# Mutating a minibinder against a YCII-related protein

The target is a YCII-related domain-containing protein from Actinomycetota.

Target sequence: MPKYMLTYHGEAGPMPSEPAEIEAVMAEWGAWYGTMGDNLVDGGAPFGAHAAVGPDGSSVASPAALSGYTVINANDLDAAVSVAKGCPVLANGHTVQVSEAIDMG

Starting binder sequence: SSEKIEEAFKKLEEFLRKSGPKVYFFYFKFFRYYFQAISLEKDPEEARKRKEELVEIFLRVFKRFKKEFGGEDEKDIDEEELKRLLQEIIDAQ

In silico complex, binder last:
Amino acid sequence: MPKYMLTYHGEAGPMPSEPAEIEAVMAEWGAWYGTMGDNLVDGGAPFGAHAAVGPDGSSVASPAALSGYTVINANDLDAAVSVAKGCPVLANGHTVQVSEAIDMG
Amino acid sequence: SSEKIEEAFKKLEEFLRKSGPKVYFFYFKFFRYYFQAISLEKDPEEARKRKEELVEIFLRVFKRFKKEFGGEDEKDIDEEELKRLLQEIIDAQ
Repeated sequence: MPKYMLTYHGEAGPMPSEPAEIEAVMAEWGAWYGTMGDNLVDGGAPFGAHAAVGPDGSSVASPAALSGYTVINANDLDAAVSVAKGCPVLANGHTVQVSEAIDMG
Repeated sequence: SSEKIEEAFKKLEEFLRKSGPKVYFFYFKFFRYYFQAISLEKDPEEARKRKEELVEIFLRVFKRFKKEFGGEDEKDIDEEELKRLLQEIIDAQ
């Protein structure tokens, strides 16, 4: 079954500090993960610090504002997109990019 | 100490890996993430209070997921051991 990387694009918001907000976030992500079952490869993480390296090895500005990732298995791109439509980051105005990781053997 | 906290998290991680669905393990990552953020609080008493609150949140949401996604694994999960492991993390500070 093909592997897809979901990358999240958008400004990192403040981490929620209110107990009710934390509970809602944990419940939303847990529910989304639960619907995937064995197709969840890596639940992912929010990204912290960024750095980028140009073709000559020098430090350059990061080309994209990535805020996190998740890795899943899906039968095809359309199935992976259907999973991505349930991602909690969408409610925060973030975009989920879905990329096939081609199986190299 | 940070060594004791890391050991306590490893014990909880191992317990969750044995408990069934992958959702338990990835759900645990949110607990660890918020626990680390709360540990940056300047006031140790406020940090401890918020960590105890986080444990209550974790248990409440975990029970929901166990019912919804646990299936037959629900019968094998030792909730008292889970509570003990979470308390060990709080006490390791």

All structures and effects on binding described here were computed, not measured.

## 1. Phe26→Glu and Tyr34→Phe

Together, Phe26→Glu and Tyr34→Phe in the binder's second helix raised predicted affinity, and this mutant became the template. Glu26 kept the phenylalanine's contacts with target Tyr33, Leu40, Asp42 and Gly43 and added a hydrogen bond to the Gly43 backbone, despite the like charge of Asp42. Phe34 stayed against target Met15, Pro16, Ile22 and Met26 and also reached Val25, a nonpolar patch with little apparent use for a hydroxyl. Either mutation could have been responsible.

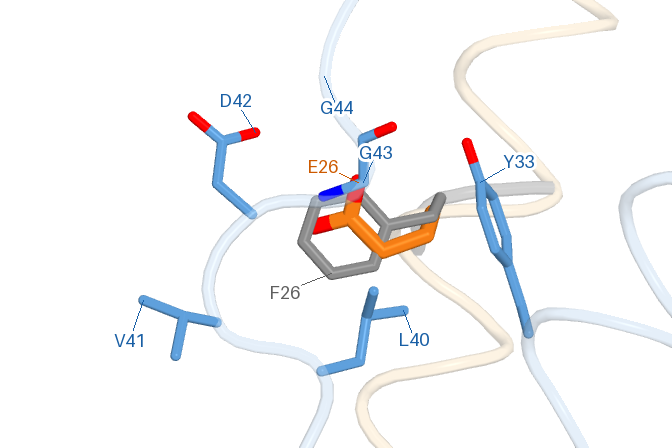
Phe26→Glu beside target Tyr33, Leu40, Asp42 and Gly43, with the old side chain gray, the new one orange and target residues blue. Dashes in these pictures mark polar contacts in a single prediction; some don't hold up in repeat predictions, and the text doesn't count them.

## 2. Phe30→Met and Ile57→Tyr

Predicted affinity was far lower with Phe30→Met and Ile57→Tyr, so the template stayed. In the second helix, Met30 retained target Met26 and Trp29 but lost the ring's contacts with Val25 and Tyr33. In the third, the bulkier Tyr57 kept target Pro19 and Glu23 but lost Ile22. Both hydrophobic sites had loosened, leaving the cause ambiguous.

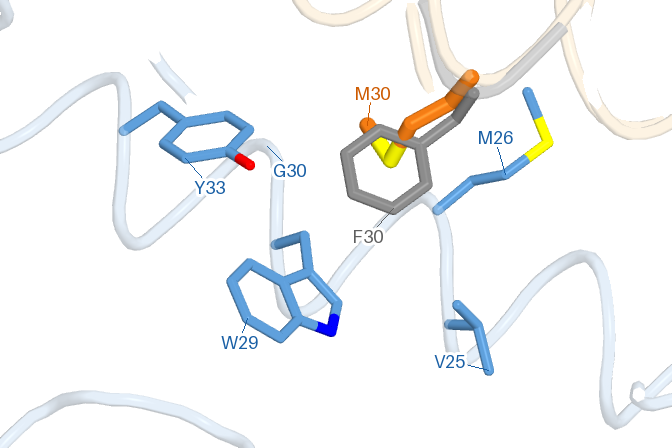
Phe30→Met with target Val25, Met26, Trp29 and Tyr33.

## 3. Phe34→Tyr and Phe65→Lys

The reversion Phe34→Tyr, paired with Phe65→Lys, was computed to be unfavorable and was dropped. With its hydroxyl back, binder residue 34 lost target Val25. In the third helix, Lys65 lay against target Ala31 instead of Gly30, and neither offers a charge partner. This fitted a preference for Phe34 without proving it.

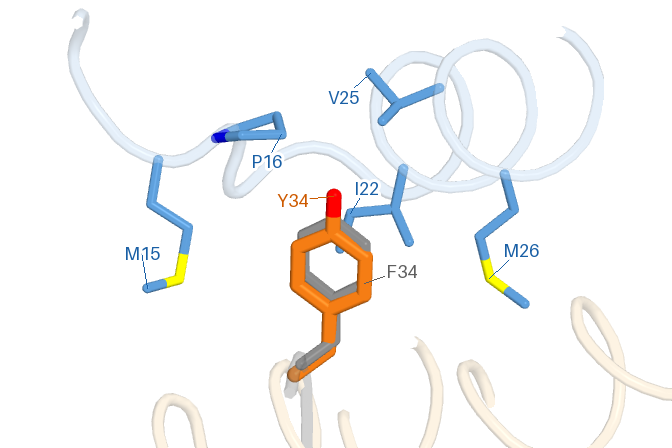
Phe34→Tyr with target Met15, Pro16, Ile22, Val25 and Met26.

## 4. Glu3→Lys

Glu3→Lys left predicted affinity essentially unchanged and was not kept. This position in the binder's first helix made no persistent target contact with either charge.

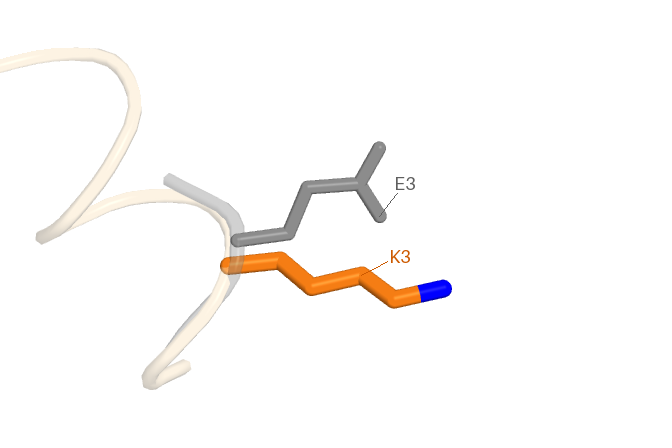
Glu3→Lys, with no target residue near enough to be drawn.

## 5. Lys29→Glu and Glu53→Asn

Combining Lys29→Glu with Glu53→Asn was computed to be strongly unfavorable, and the template stood. The charge reversal in the second helix broke a salt bridge to target Asp42. Asn53, in the third, gave up only a glancing contact with target Pro19, although binder Arg50 also lost its hydrogen bond to the target's Ser17 backbone. The salt bridge seemed the likelier cause.

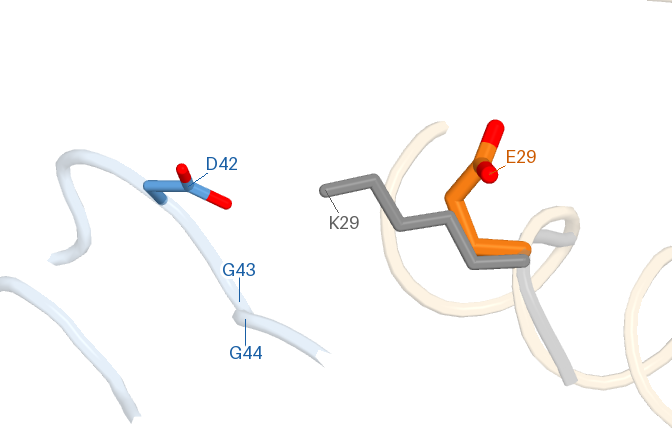
Lys29→Glu near target Asp42, Gly43 and Gly44.

## 6. Phe58→Trp

Phe58→Trp, in the third helix, was computed to be neutral and was set aside. The larger ring rested against target Met26, which phenylalanine had only grazed, and binder Arg64 gained a salt bridge to target Glu23. Binder Ile57 and Glu26 drew away from target Ile22 and Gly43, respectively, perhaps offsetting those gains.

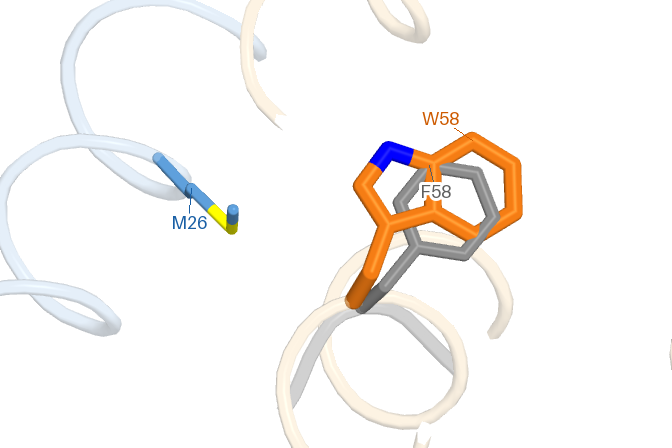
Phe58→Trp beside target Met26.

## 7. Tyr27→Phe and Phe65→Glu

With Tyr27→Phe and Phe65→Glu, predicted affinity hardly moved, and neither was retained. The ring at binder position 27, in the second helix, shifted from target Met26 to Gly30, while Glu65 met Ala31 instead of Gly30. Unless the effects cancelled, position 65 did not need an aromatic ring.

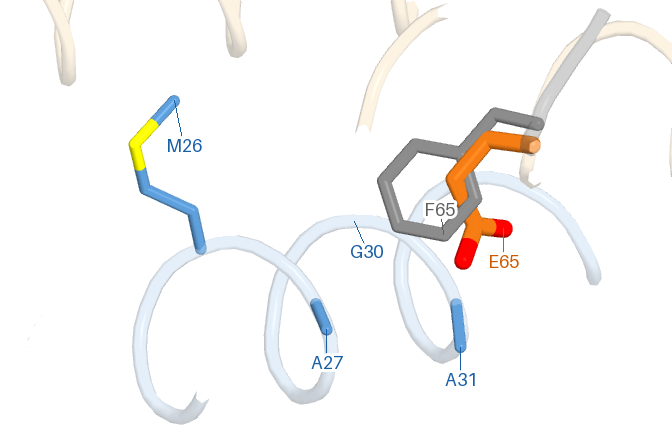
Phe65→Glu with target Met26, Ala27, Gly30 and Ala31.

## 8. Phe69→Tyr

Predicted affinity was about the same for Phe69→Tyr, which was not adopted. This third-helix ring kept target Gly34 and exchanged Ala31 for Gly37 in the following loop. The hydroxyl seemed tolerated but found no hydrogen bond to the target.

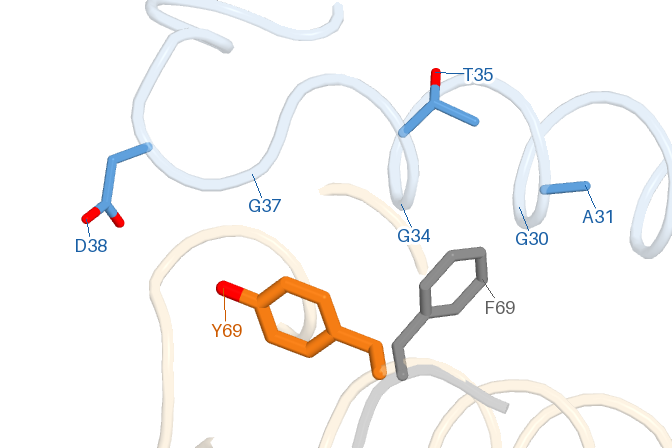
Phe69→Tyr near target Ala31, Gly34 and Gly37.

## 9. Phe30→Arg and Val61→Tyr

Phe30→Arg with Val61→Tyr gave a much lower predicted affinity and was discarded. Arg30 stayed against target Trp29 and Tyr33, hydrogen-bonding to the latter, but left Val25 and Met26. In the third helix, Tyr61 kept target Ala27 while trading Glu23 and Met26 for Gly30. A charge in a hydrophobic site or a large ring in valine's place could each have been costly.

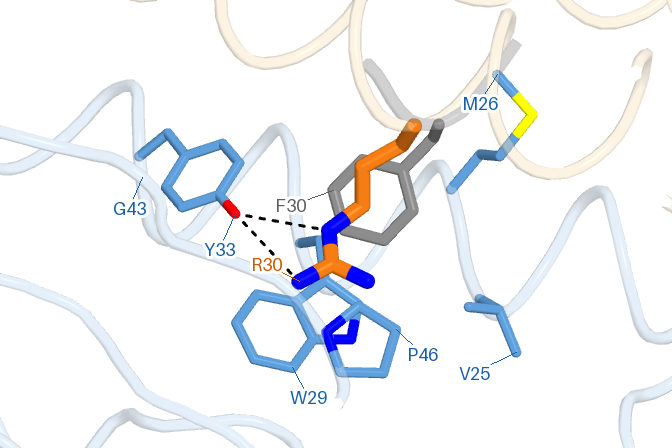
Phe30→Arg with target Val25, Met26, Trp29 and Tyr33.

## 10. Arg50→Leu and Glu53→Leu

The third-helix pair Arg50→Leu and Glu53→Leu was computed to be unfavorable, leaving the template in place. Leu50 could not replace arginine's hydrogen bond to the target's Ser17 backbone and merely brushed Pro19. Leu53 sat more snugly on that proline, but binder Phe30 lost target Val25. Added hydrophobic contact apparently did not repay these losses.

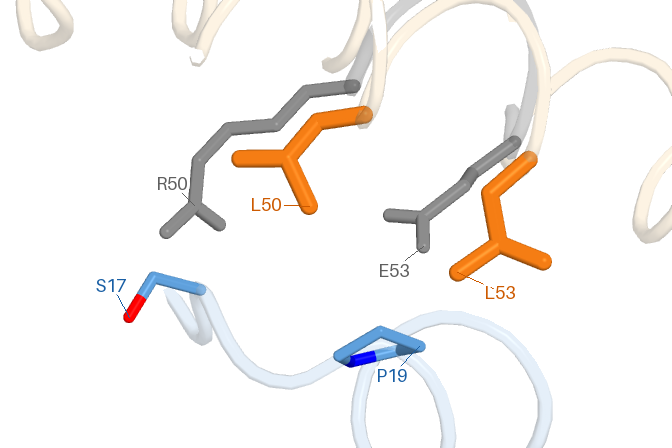
Arg50→Leu and Glu53→Leu beside target Ser17 and Pro19.

## 11. Phe30→Leu

On its own, Phe30→Leu made no appreciable difference to predicted affinity and was not kept. Leucine held target Trp29 and Tyr33 while releasing Val25 and Met26, suggesting that a smaller hydrophobic side chain sufficed. Arg30 had lost the same contacts, so that loss alone was unlikely to explain mutant 9.

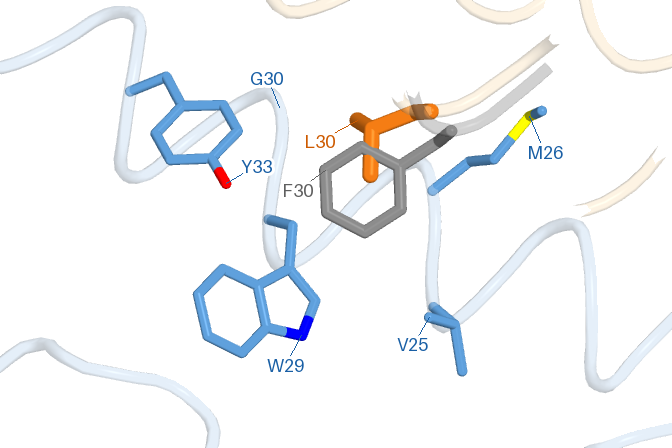
Phe30→Leu with target Val25, Met26, Trp29 and Tyr33.

## 12. Leu54→Gln and Phe58→Glu

Predicted affinity fell sharply with Leu54→Gln and Phe58→Glu, and both were dropped. Gln54, like leucine, only skirted target Ile22 and Met26, while Glu58 brought an acid against Met26. Binder Phe34 lost target Val25, and binder Arg50 lost its bond to target Ser17. Polar groups here may have been costly to bury, or may have unsettled the third helix.

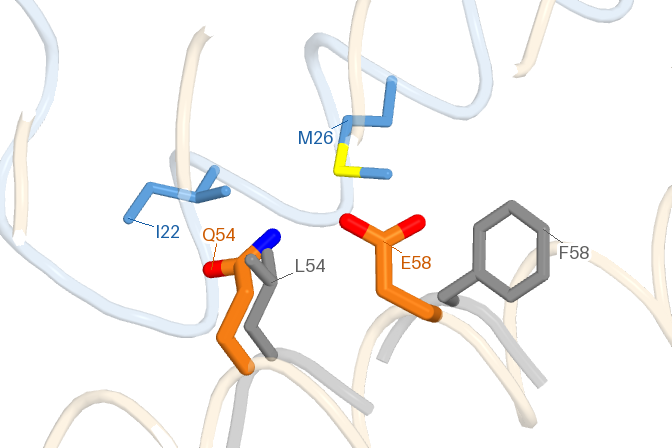
Leu54→Gln and Phe58→Glu near target Ile22 and Met26.

## 13. Phe30→Met

Alone, Phe30→Met was computed to be neutral, and the template was retained. As in mutant 2, methionine touched target Met26 and Trp29 but lost Val25 and Tyr33, and binder Lys22 lost a hydrogen bond to the target's Val41 backbone. The earlier large drop therefore pointed to Ile57→Tyr, by itself or in combination.

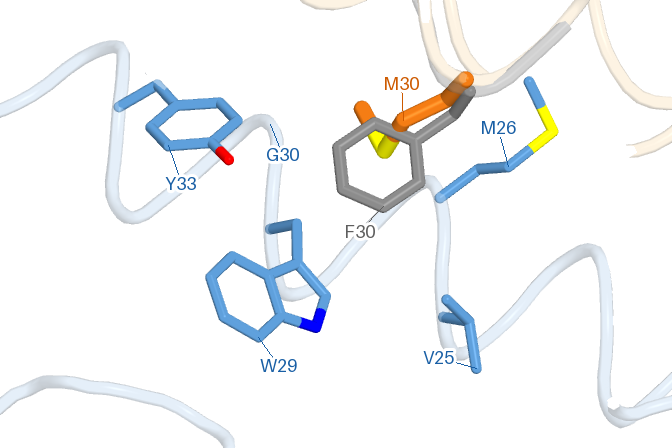
Phe30→Met with target Val25, Met26, Trp29 and Tyr33.

## 14. Lys29→Glu and Phe31→Leu

The mutant carrying Lys29→Glu and Phe31→Leu had a far lower predicted affinity and was not taken forward. The salt bridge to target Asp42 disappeared again. Leu31 grazed target Met26 as phenylalanine had, though binder Tyr27 and Phe30 lost target Met26 and Val25, respectively. Large losses with different partners implicated Lys29→Glu, although it was never tested alone.

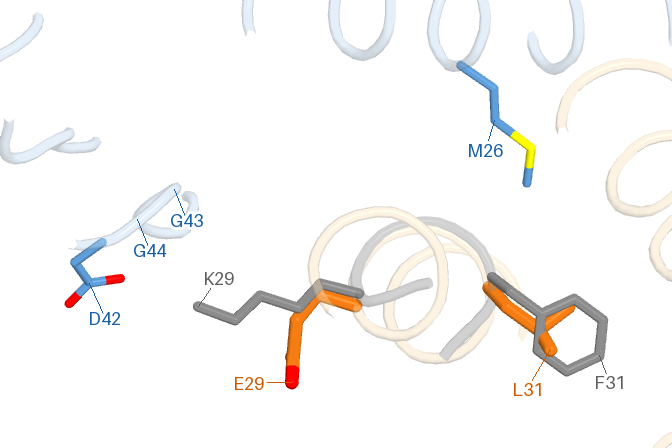
Lys29→Glu and Phe31→Leu with target Met26, Asp42, Gly43 and Gly44.

## 15. Tyr27→Leu

Tyr27→Leu was computed to be favorable, and this mutant became the template. Leucine kept tyrosine's contact with target Met26. Binder Val23 gained target Gly30, binder Lys22 moved its hydrogen bond from the target's Val41 backbone to that of Asp38, and binder Val61 lost target Glu23 and Ala27. The smaller side chain may have let the helices settle together more comfortably, but the contacts alone did not explain the gain.

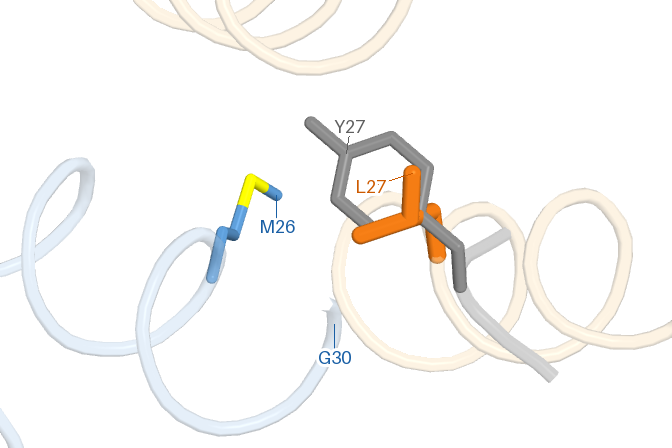
Tyr27→Leu beside target Met26 and Gly30.

## 16. Phe30→Met

On the Leu27 template, Phe30→Met left predicted affinity about level and was not adopted. Methionine now reached target Met26, Trp29 and Tyr33, missing only Val25. Binder Phe58 gained contact with target Met26 as binder Leu27 lost it. Position 30 again seemed tolerant of a nonaromatic hydrophobic residue.

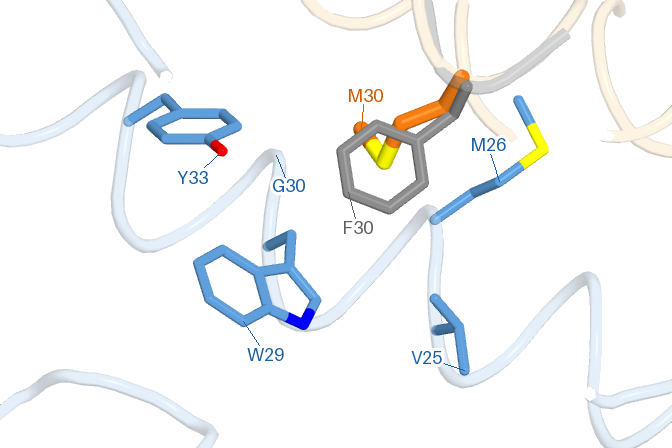
Phe30→Met with target Val25, Met26, Trp29 and Tyr33.

## What this target wants from a binder

The best design was mutant 15, carrying Phe26→Glu, Tyr27→Leu and Tyr34→Phe. Its predicted affinity was far higher than the starting binder's, and its interface was modelled with confidence.

Final binder sequence: SSEKIEEAFKKLEEFLRKSGPKVYFELFKFFRYFFQAISLEKDPEEARKRKEELVEIFLRVFKRFKKEFGGEDEKDIDEEELKRLLQEIIDAQ

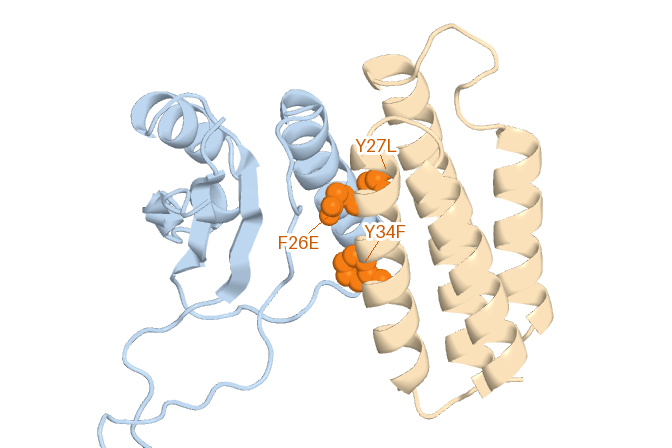
The final complex, with the target pale blue, the binder pale orange and side chains differing from the start as orange spheres.

The predictions favored a hydrophobic face on the binder's second and third helices, covering the target from Met15 through the helix bearing Met26, Trp29 and Tyr33. Leucine was preferred to tyrosine at binder position 27, and phenylalanine, leucine or methionine served at 30. Paired mutations suggested keeping Phe34, compact aliphatic residues at 57 and 61, and nonpolar ones at 54 and 58.

Around that face, the predictions favored polar binder residues addressing the target's loops: Lys29 paired with Asp42, Arg50 bonded to the Ser17 backbone, and possibly Glu26 bonded to the Gly43 backbone. Binder positions 3 and 69 tolerated the substitutions tried.

On the evidence of double mutants, the features to avoid were an acid at binder position 29, tyrosine at 57, arginine at 30 with tyrosine at 61, leucines at 50 and 53, and polar residues at 54 and 58.